Substitutions in a nanobody designed against a retroviral aspartyl protease

The target was a retroviral aspartyl protease from a Chloroflexota bacterium.

Target sequence, possibly a single domain of the protein: METFTYPIEVADLNSLRSRGIEATVNTGVFFTIAPSALLRELAIERIGTRPLQLAEGRRLEMSIGHASVTIDGRSGITILAFGDDNEPLLLGEYTLIGLALTPDPVEHRFVSLEPLPLY

Starting nanobody, numbered sequentially along the chain: DVQLVESGGGLVQPGGSLRLSCAASESNIGSYWMAWYRQGPGEQRELVAVIWEDGSTHYADSVKGRFTISRDNAKNMVYLLMSNLRPEDTAVYYCNRRGRDPWGQGTQVTVSS

Modelled complex:
Amino acid sequence: METFTYPIEVADLNSLRSRGIEATVNTGVFFTIAPSALLRELAIERIGTRPLQLAEGRRLEMSIGHASVTIDGRSGITILAFGDDNEPLLLGEYTLIGLALTPDPVEHRFVSLEPLPLY
Amino acid sequence: DVQLVESGGGLVQPGGSLRLSCAASESNIGSYWMAWYRQGPGEQRELVAVIWEDGSTHYADSVKGRFTISRDNAKNMVYLLMSNLRPEDTAVYYCNRRGRDPWGQGTQVTVSS
Repeated sequence: METFTYPIEVADLNSLRSRGIEATVNTGVFFTIAPSALLRELAIERIGTRPLQLAEGRRLEMSIGHASVTIDGRSGITILAFGDDNEPLLLGEYTLIGLALTPDPVEHRFVSLEPLPLY
Repeated sequence: DVQLVESGGGLVQPGGSLRLSCAASESNIGSYWMAWYRQGPGEQRELVAVIWEDGSTHYADSVKGRFTISRDNAKNMVYLLMSNLRPEDTAVYYCNRRGRDPWGQGTQVTVSS
């Protein structure tokens, strides 16, 4: 699986604070994992925890929150996990599905899945 | 929100160069990441280049090594220097702040074969 980086914007739910950041794409993670420093800068609240699985199969509980993510002018509310300050933002499948986007790993960009099936 | 006006497009031969300019109405463009996008006939809008607040850059694979994004914060200007142009670079080019609506009229670049 080839990863690539792509500029995105993360904002709080009221769009009072926002930050552009390079996202790492095509990592296979389900929830987007963002540096805790970024989420703290945006004043994103922890709303609970979720069990997540590390690449080696180990599990841990990670704090989660809600944020708005914008990719290529398309915005949506998504769940983010609070990750380490020294790690890149890993863009997750949950966020991409919510924006109706899929990565193109050859051209390193996103393709729209719209229109989505109603049923 | 901020007004952005693109200019500098035109007709150019393959292998040629153009410099696009983007004039911003807001005096503090250095506080935001800025980008160039393009849209060819019948294609979706494509990211071309980003310049971050700290001056670091991101380029789409299709333009790496050929295009250079820059900005002059004192003049509220963002630039795209395009070198070694190819027919597939033909598109309307848009300057944008943070990759968000609204989008301007853009400037047409046509690379004739």

All structures and outcomes came from computational prediction, and none was measured in the laboratory.

1. The binder substitutions N28S and W52F were together predicted to improve binding over the starting design. Position 28, in CDR1, had no stable contact before or after. In CDR2, F52 kept the tryptophan's packing against target P7, G20, I21 and E22, but gave up its hydrogen bond to E22. Binder E53 gained contact with target R19 and a hydrogen bond to the G20 backbone, and binder W33 settled against target E9, while framework Q44 lost its bond to the backbone of target F110. The smaller ring may have let its neighbours approach more closely, although neither substitution was tested alone. Both were carried forward in the reference, the best design so far.

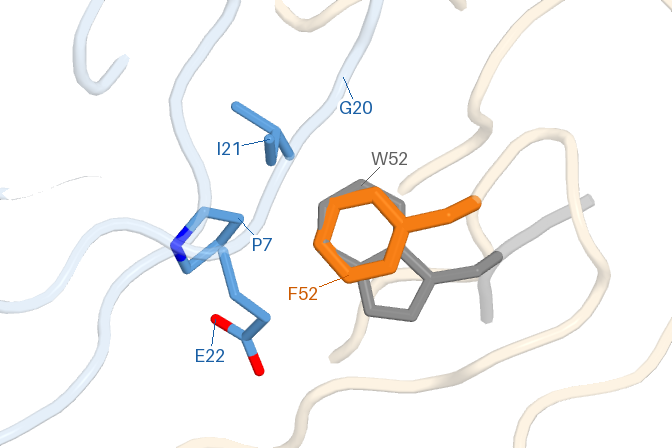
Binder substitution W52F beside target P7, G20, I21 and E22, with the old side chain in gray, the new one in orange and target residues in blue. These views use one predicted model apiece and draw its polar contacts as dashes; the text counts only contacts that most of the models share.

2. With F52I, the binder ranked far worse than the reference. F52 had covered target P7 and G20 to E22, whereas the variant could not be placed reliably on the target. Isoleucine is also hydrophobic, so this patch probably called for the broad, flat face of a ring. F52 was retained.

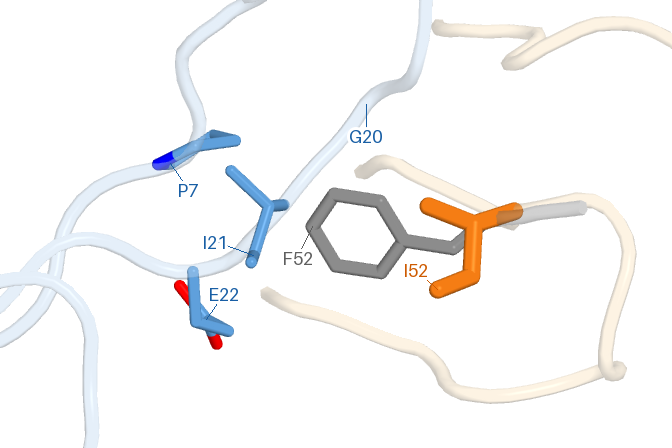
Binder substitution F52I, overlaid on the earlier pose, with target P7, G20, I21 and E22.

3. The pair Y32N and R100Y was predicted to impair binding and was not kept. In CDR1, N32 lost the tyrosine's marginal contact with target S18. In CDR3, the salt bridge from R100 to target E9 became a hydrogen bond from the neutral Y100, while framework Y37 gained contact with target D72. The cost could not be assigned to either substitution.

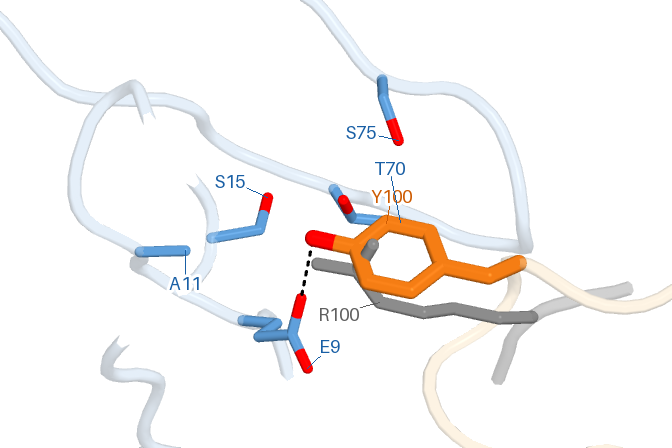
Binder substitution R100Y with target E9, A11, S15, T70 and S75.

4. Y32L and R100H, at the same binder positions, left the ranking about the same. L32 also lost the light contact with target S18. H100 lay against target G73 in place of bridging to E9, and binder R98 gained a backbone hydrogen bond with that glycine. The salt bridge from position 100 thus appeared replaceable, and its loss alone was unlikely to explain trial 3. The reference stood.

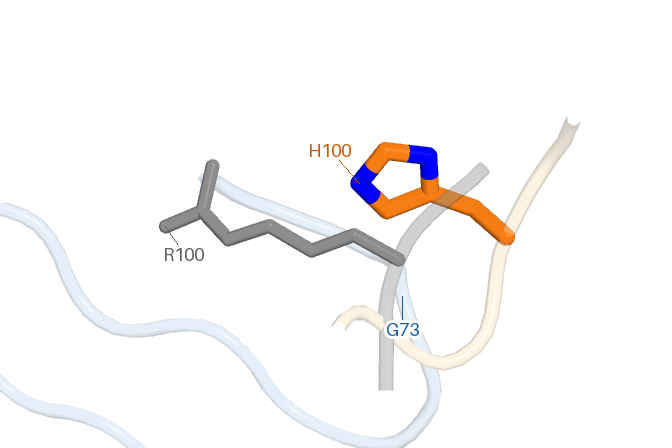
Binder substitution R100H near target G73, with the old binder overlaid on the new pose.

5. The CDR2 substitution D54S ranked better and entered the reference. Neither aspartate nor serine made a lasting contact with the target, so direct contacts did not explain the gain from this smaller, uncharged side chain.

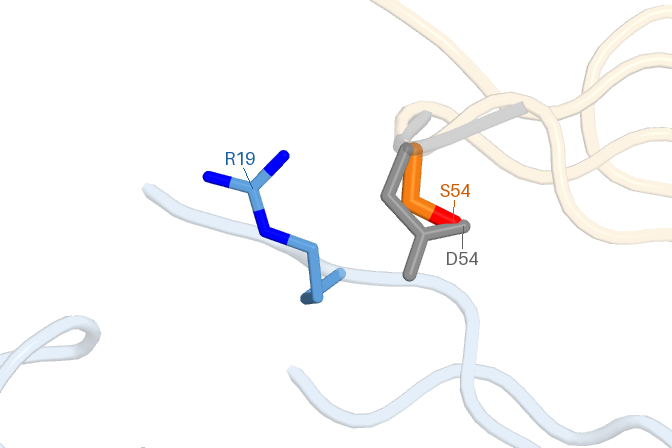
Binder substitution D54S with target R19.

6. E53K and T57N, both in CDR2, were predicted to impair binding severely and were discarded. In the reference, E53 lay against target R19 and bonded to the G20 backbone, while binder T57 only grazed target E22. The variant had no dependable binding geometry. A lysine beside target R19 would bring like charges together, a plausible cause, although a contribution from T57N could not be excluded.

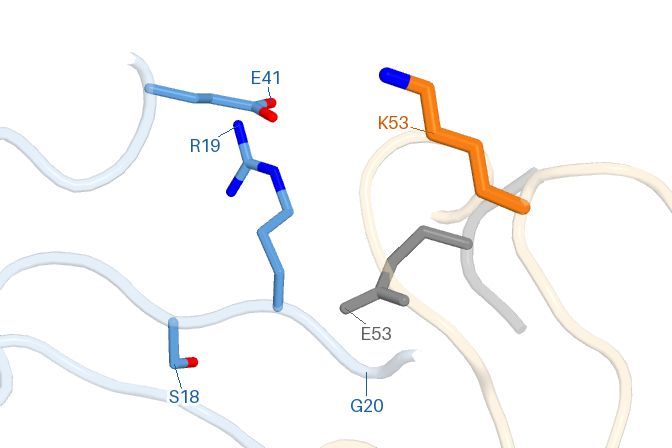
Binder substitution E53K with target S18, R19, G20 and E41.

7. Combining R98S and R100K in CDR3 made no appreciable difference to the ranking. R98 had packed and formed a salt bridge with target E9 and bonded to S18, whereas binder S98 only brushed target E9 and T70. Binder K100 preserved a salt bridge to E9 and rested against T70, while binder W33 lost contact with target P7 and I8. One positive partner for E9 therefore seemed sufficient here. The pair was not adopted.

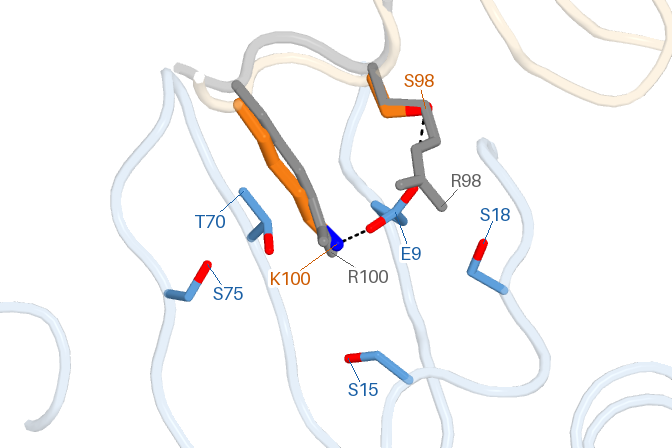
Binder substitutions R98S and R100K with target E9, S15, S18, T70 and S75.

8. W33N, in CDR1, ranked far worse. The tryptophan had spanned target P7, I8, E9 and G20 and donated a hydrogen bond to E9, and without it no convincing complex was predicted. Asparagine can also donate hydrogen bonds but offers little nonpolar surface, which suggested that the size and shape of the indole mattered. W33 stayed.

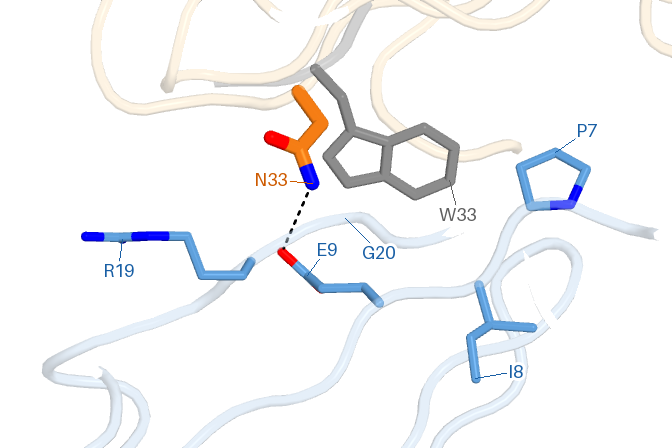
Binder substitution W33N with target P7, I8, E9, R19 and G20.

9. Predicted binding was essentially unchanged by S31R in CDR1. The serine had no persistent contact, and the arginine reached target R19 only marginally, as might be expected at the edge of an interface. The reference kept S31.

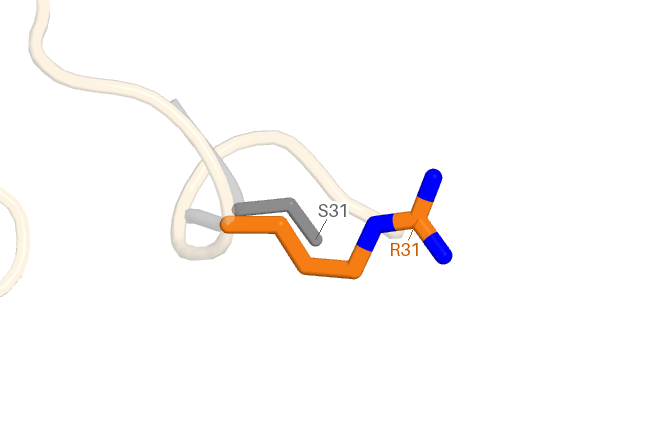
Binder substitution S31R, with no target residue close enough to be drawn.

10. F52Y with H58Y, both in CDR2, ranked worse and was set aside. Y52 covered the same target residues as F52. H58 had touched target P7 and E22 and hydrogen-bonded to E22, whereas binder Y58 lay against target Y6 and P7 without that bond. Binder E53 also lost its bond to the target G20 backbone, although binder Y37 gained contact with target D72. The lost hydrogen bonds may have outweighed the new packing, but the effects of the two tyrosines were not separated.

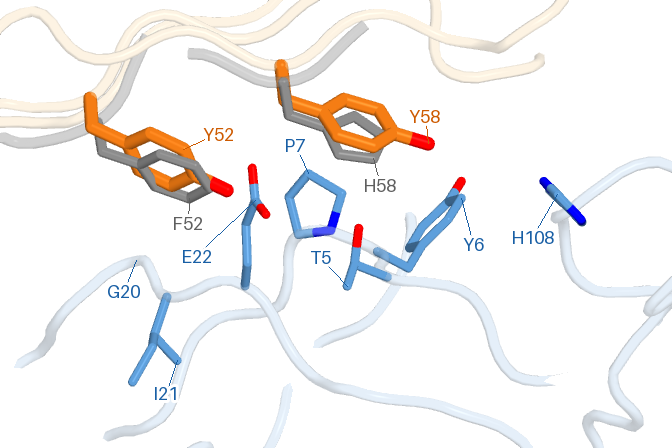
Binder substitutions F52Y and H58Y with target residues including Y6, P7, G20, I21 and E22.

11. Together, F52L and E53D were predicted to impair binding greatly, and neither was kept. The variant's position on the target was uncertain. Leucine removed the ring that had covered target P7 and G20 to E22, while aspartate kept the charge of binder E53 but shortened its reach toward target R19 and G20. Loss of the ring would agree with trial 2, though the shorter acid may also have contributed.

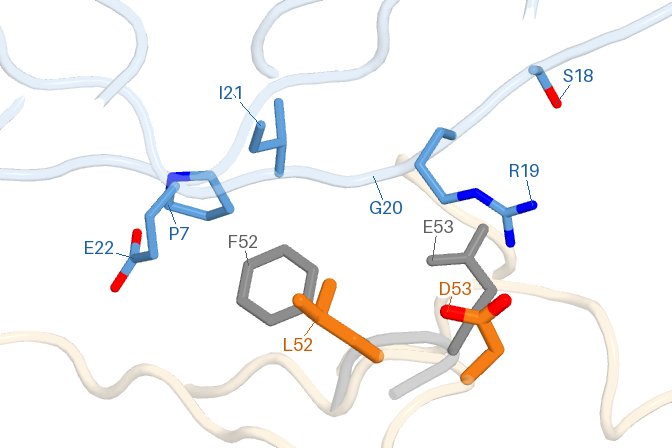
Binder substitutions F52L and E53D, overlaid on the earlier pose, with target P7 and S18 to E22.

12. The variant carrying V50R and F52L ranked far worse and was dropped. Binder V50 and F52 had both rested on target P7, and no reliable complex emerged once they were replaced. Besides losing the ring, the variant put a long, charged side chain at a small nonpolar contact. Either change might have been enough.

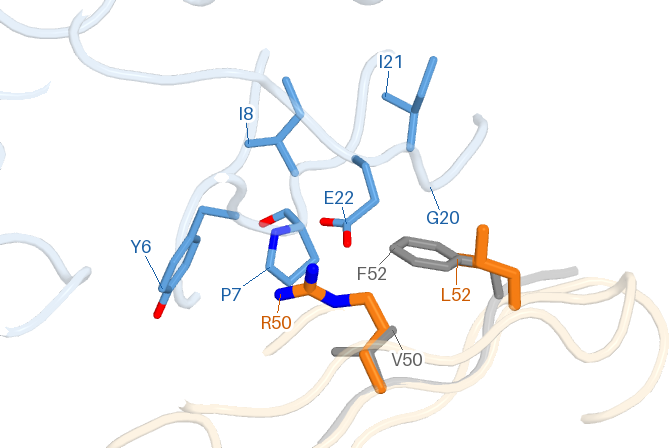
Binder substitutions V50R and F52L, overlaid on the earlier pose, with target Y6 to I8 and G20 to E22.

13. D101G, in CDR3, was predicted to improve binding and became part of the reference. Position 101 had no regular contact with the target in either form. The adjacent R100, however, gained a hydrogen bond to target T70, while binder W33 lost contact with target P7 and I8. The benefit was presumably indirect: glycine may have let the loop adjust, or removing a negative charge may have freed R100 to engage the target.

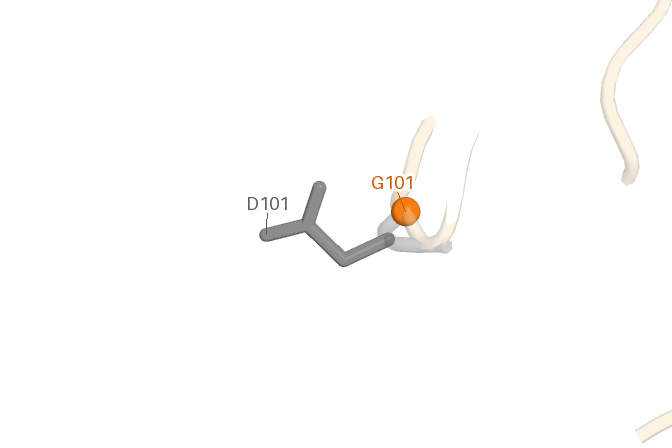
Binder substitution D101G, with no target residue near enough to be shown.

14. T57I ranked about level with the reference and was not carried forward. Like threonine, isoleucine only skimmed target E22, suggesting that the hydroxyl at this CDR2 position contributed little.

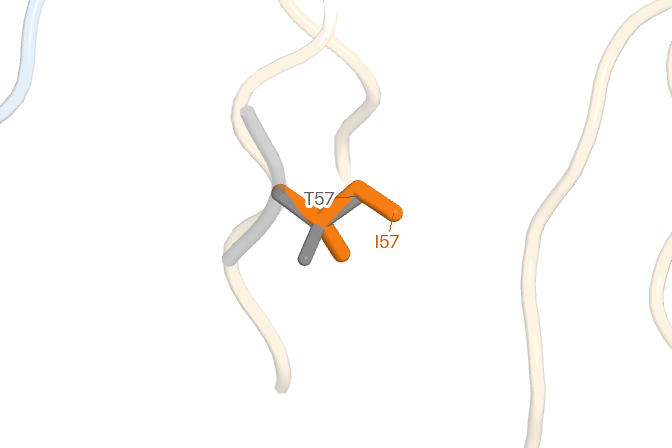
Binder substitution T57I, with no target residue within drawing range.

15. A large impairment of binding was predicted for F52R. The phenylalanine's packing on target P7 and G20 to E22 gave way to a complex too uncertain to interpret. Although arginine could in principle pair with target E22, a flexible, charged side chain apparently could not stand in for the ring. The reference was unchanged.

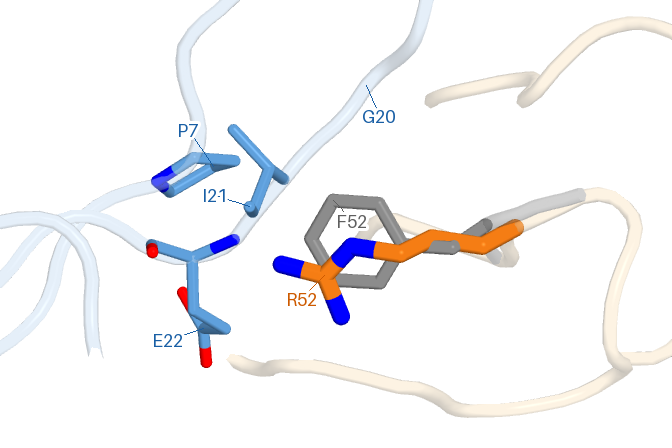
Binder substitution F52R, overlaid on the earlier pose, with target P7, G20, I21 and E22.

16. V50I combined with T57D ranked far worse and was rejected. Binder V50 had sat against target P7, and binder T57 had lightly touched target E22, but the variant found no well-defined placement. Isoleucine may have crowded the proline, or aspartate may have been repelled by the glutamate. The trial could not distinguish these explanations.

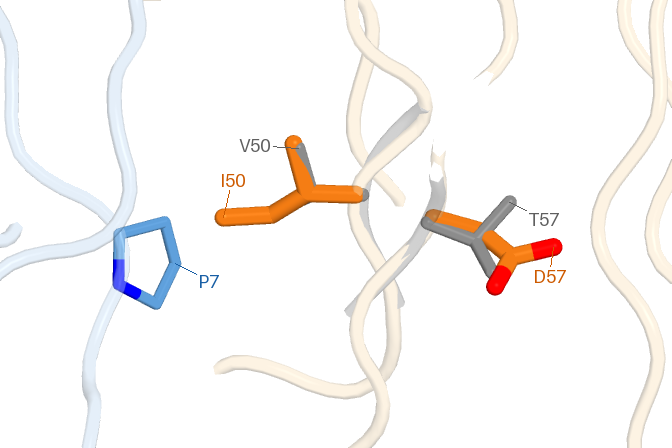
Binder substitutions V50I and T57D, overlaid on the earlier pose, with target P7.

17. On its own, V50M was predicted to impair binding strongly, so V50 was kept. Methionine still contacted target P7, but binder E53 lost both its contact with target R19 and its bond to the G20 backbone. A longer side chain at position 50 may have displaced CDR2 from the target strand, a reading consistent with the arginine and isoleucine variants.

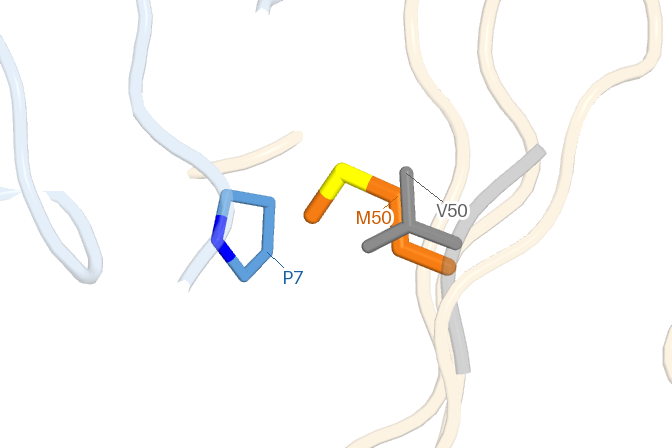
Binder substitution V50M with target P7.

The best design overall was the reference established in trial 13. It carried N28S, W52F, D54S and D101G, ranked far better than the starting nanobody, and had a confidently predicted interface.

Final sequence: DVQLVESGGGLVQPGGSLRLSCAASESSIGSYWMAWYRQGPGEQRELVAVIFESGSTHYADSVKGRFTISRDNAKNMVYLLMSNLRPEDTAVYYCNRRGRGPWGQGTQVTVSS

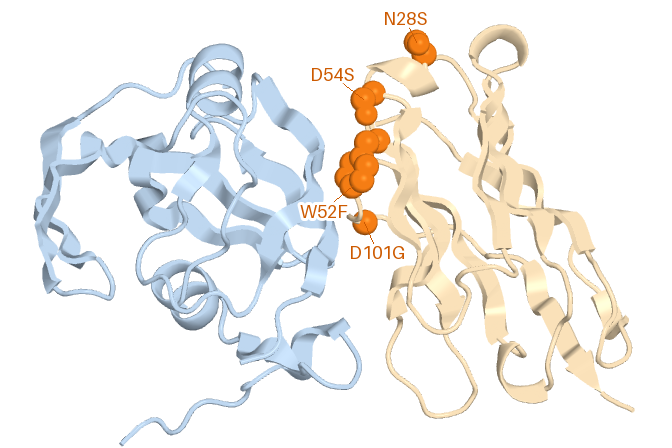
The whole final complex, with the target in pale blue, the binder in pale orange and the side chains that differ from the start as orange spheres.

Taken together, the predictions favored a binder that fitted closely over the target strands bearing P7, E9 and R19 to E22. The clearest preferences were for tryptophan at binder position 33, against target E9 and G20, a compact valine at 50, against target P7, and phenylalanine at 52, across target P7 and G20 to E22. Beside these, binder E53 engaged target R19 and the G20 backbone, and binder H58 bonded to target E22, though both were varied only alongside other substitutions. The framework added contacts that were never tested by substitution: L47 with target Y6 and P7, E46 with target R109, and D61 with target H108.

In CDR3, the favored design presented R98 and R100 to target E9 and the G99 backbone to target G73. Variants with just one clearly positive residue at 98 or 100 could rank about as well as their reference. The predictions also favored serine at binder position 54 and glycine at 101 over aspartate, despite the absence of steady contacts there, and tolerated arginine at 31 and isoleucine at 57. They argued against replacing W33 with a small polar residue, enlarging V50, or putting an aliphatic or charged side chain at 52. With less certainty, they also argued against reversing the charge of E53, shortening it, or giving up the hydrogen bond from H58.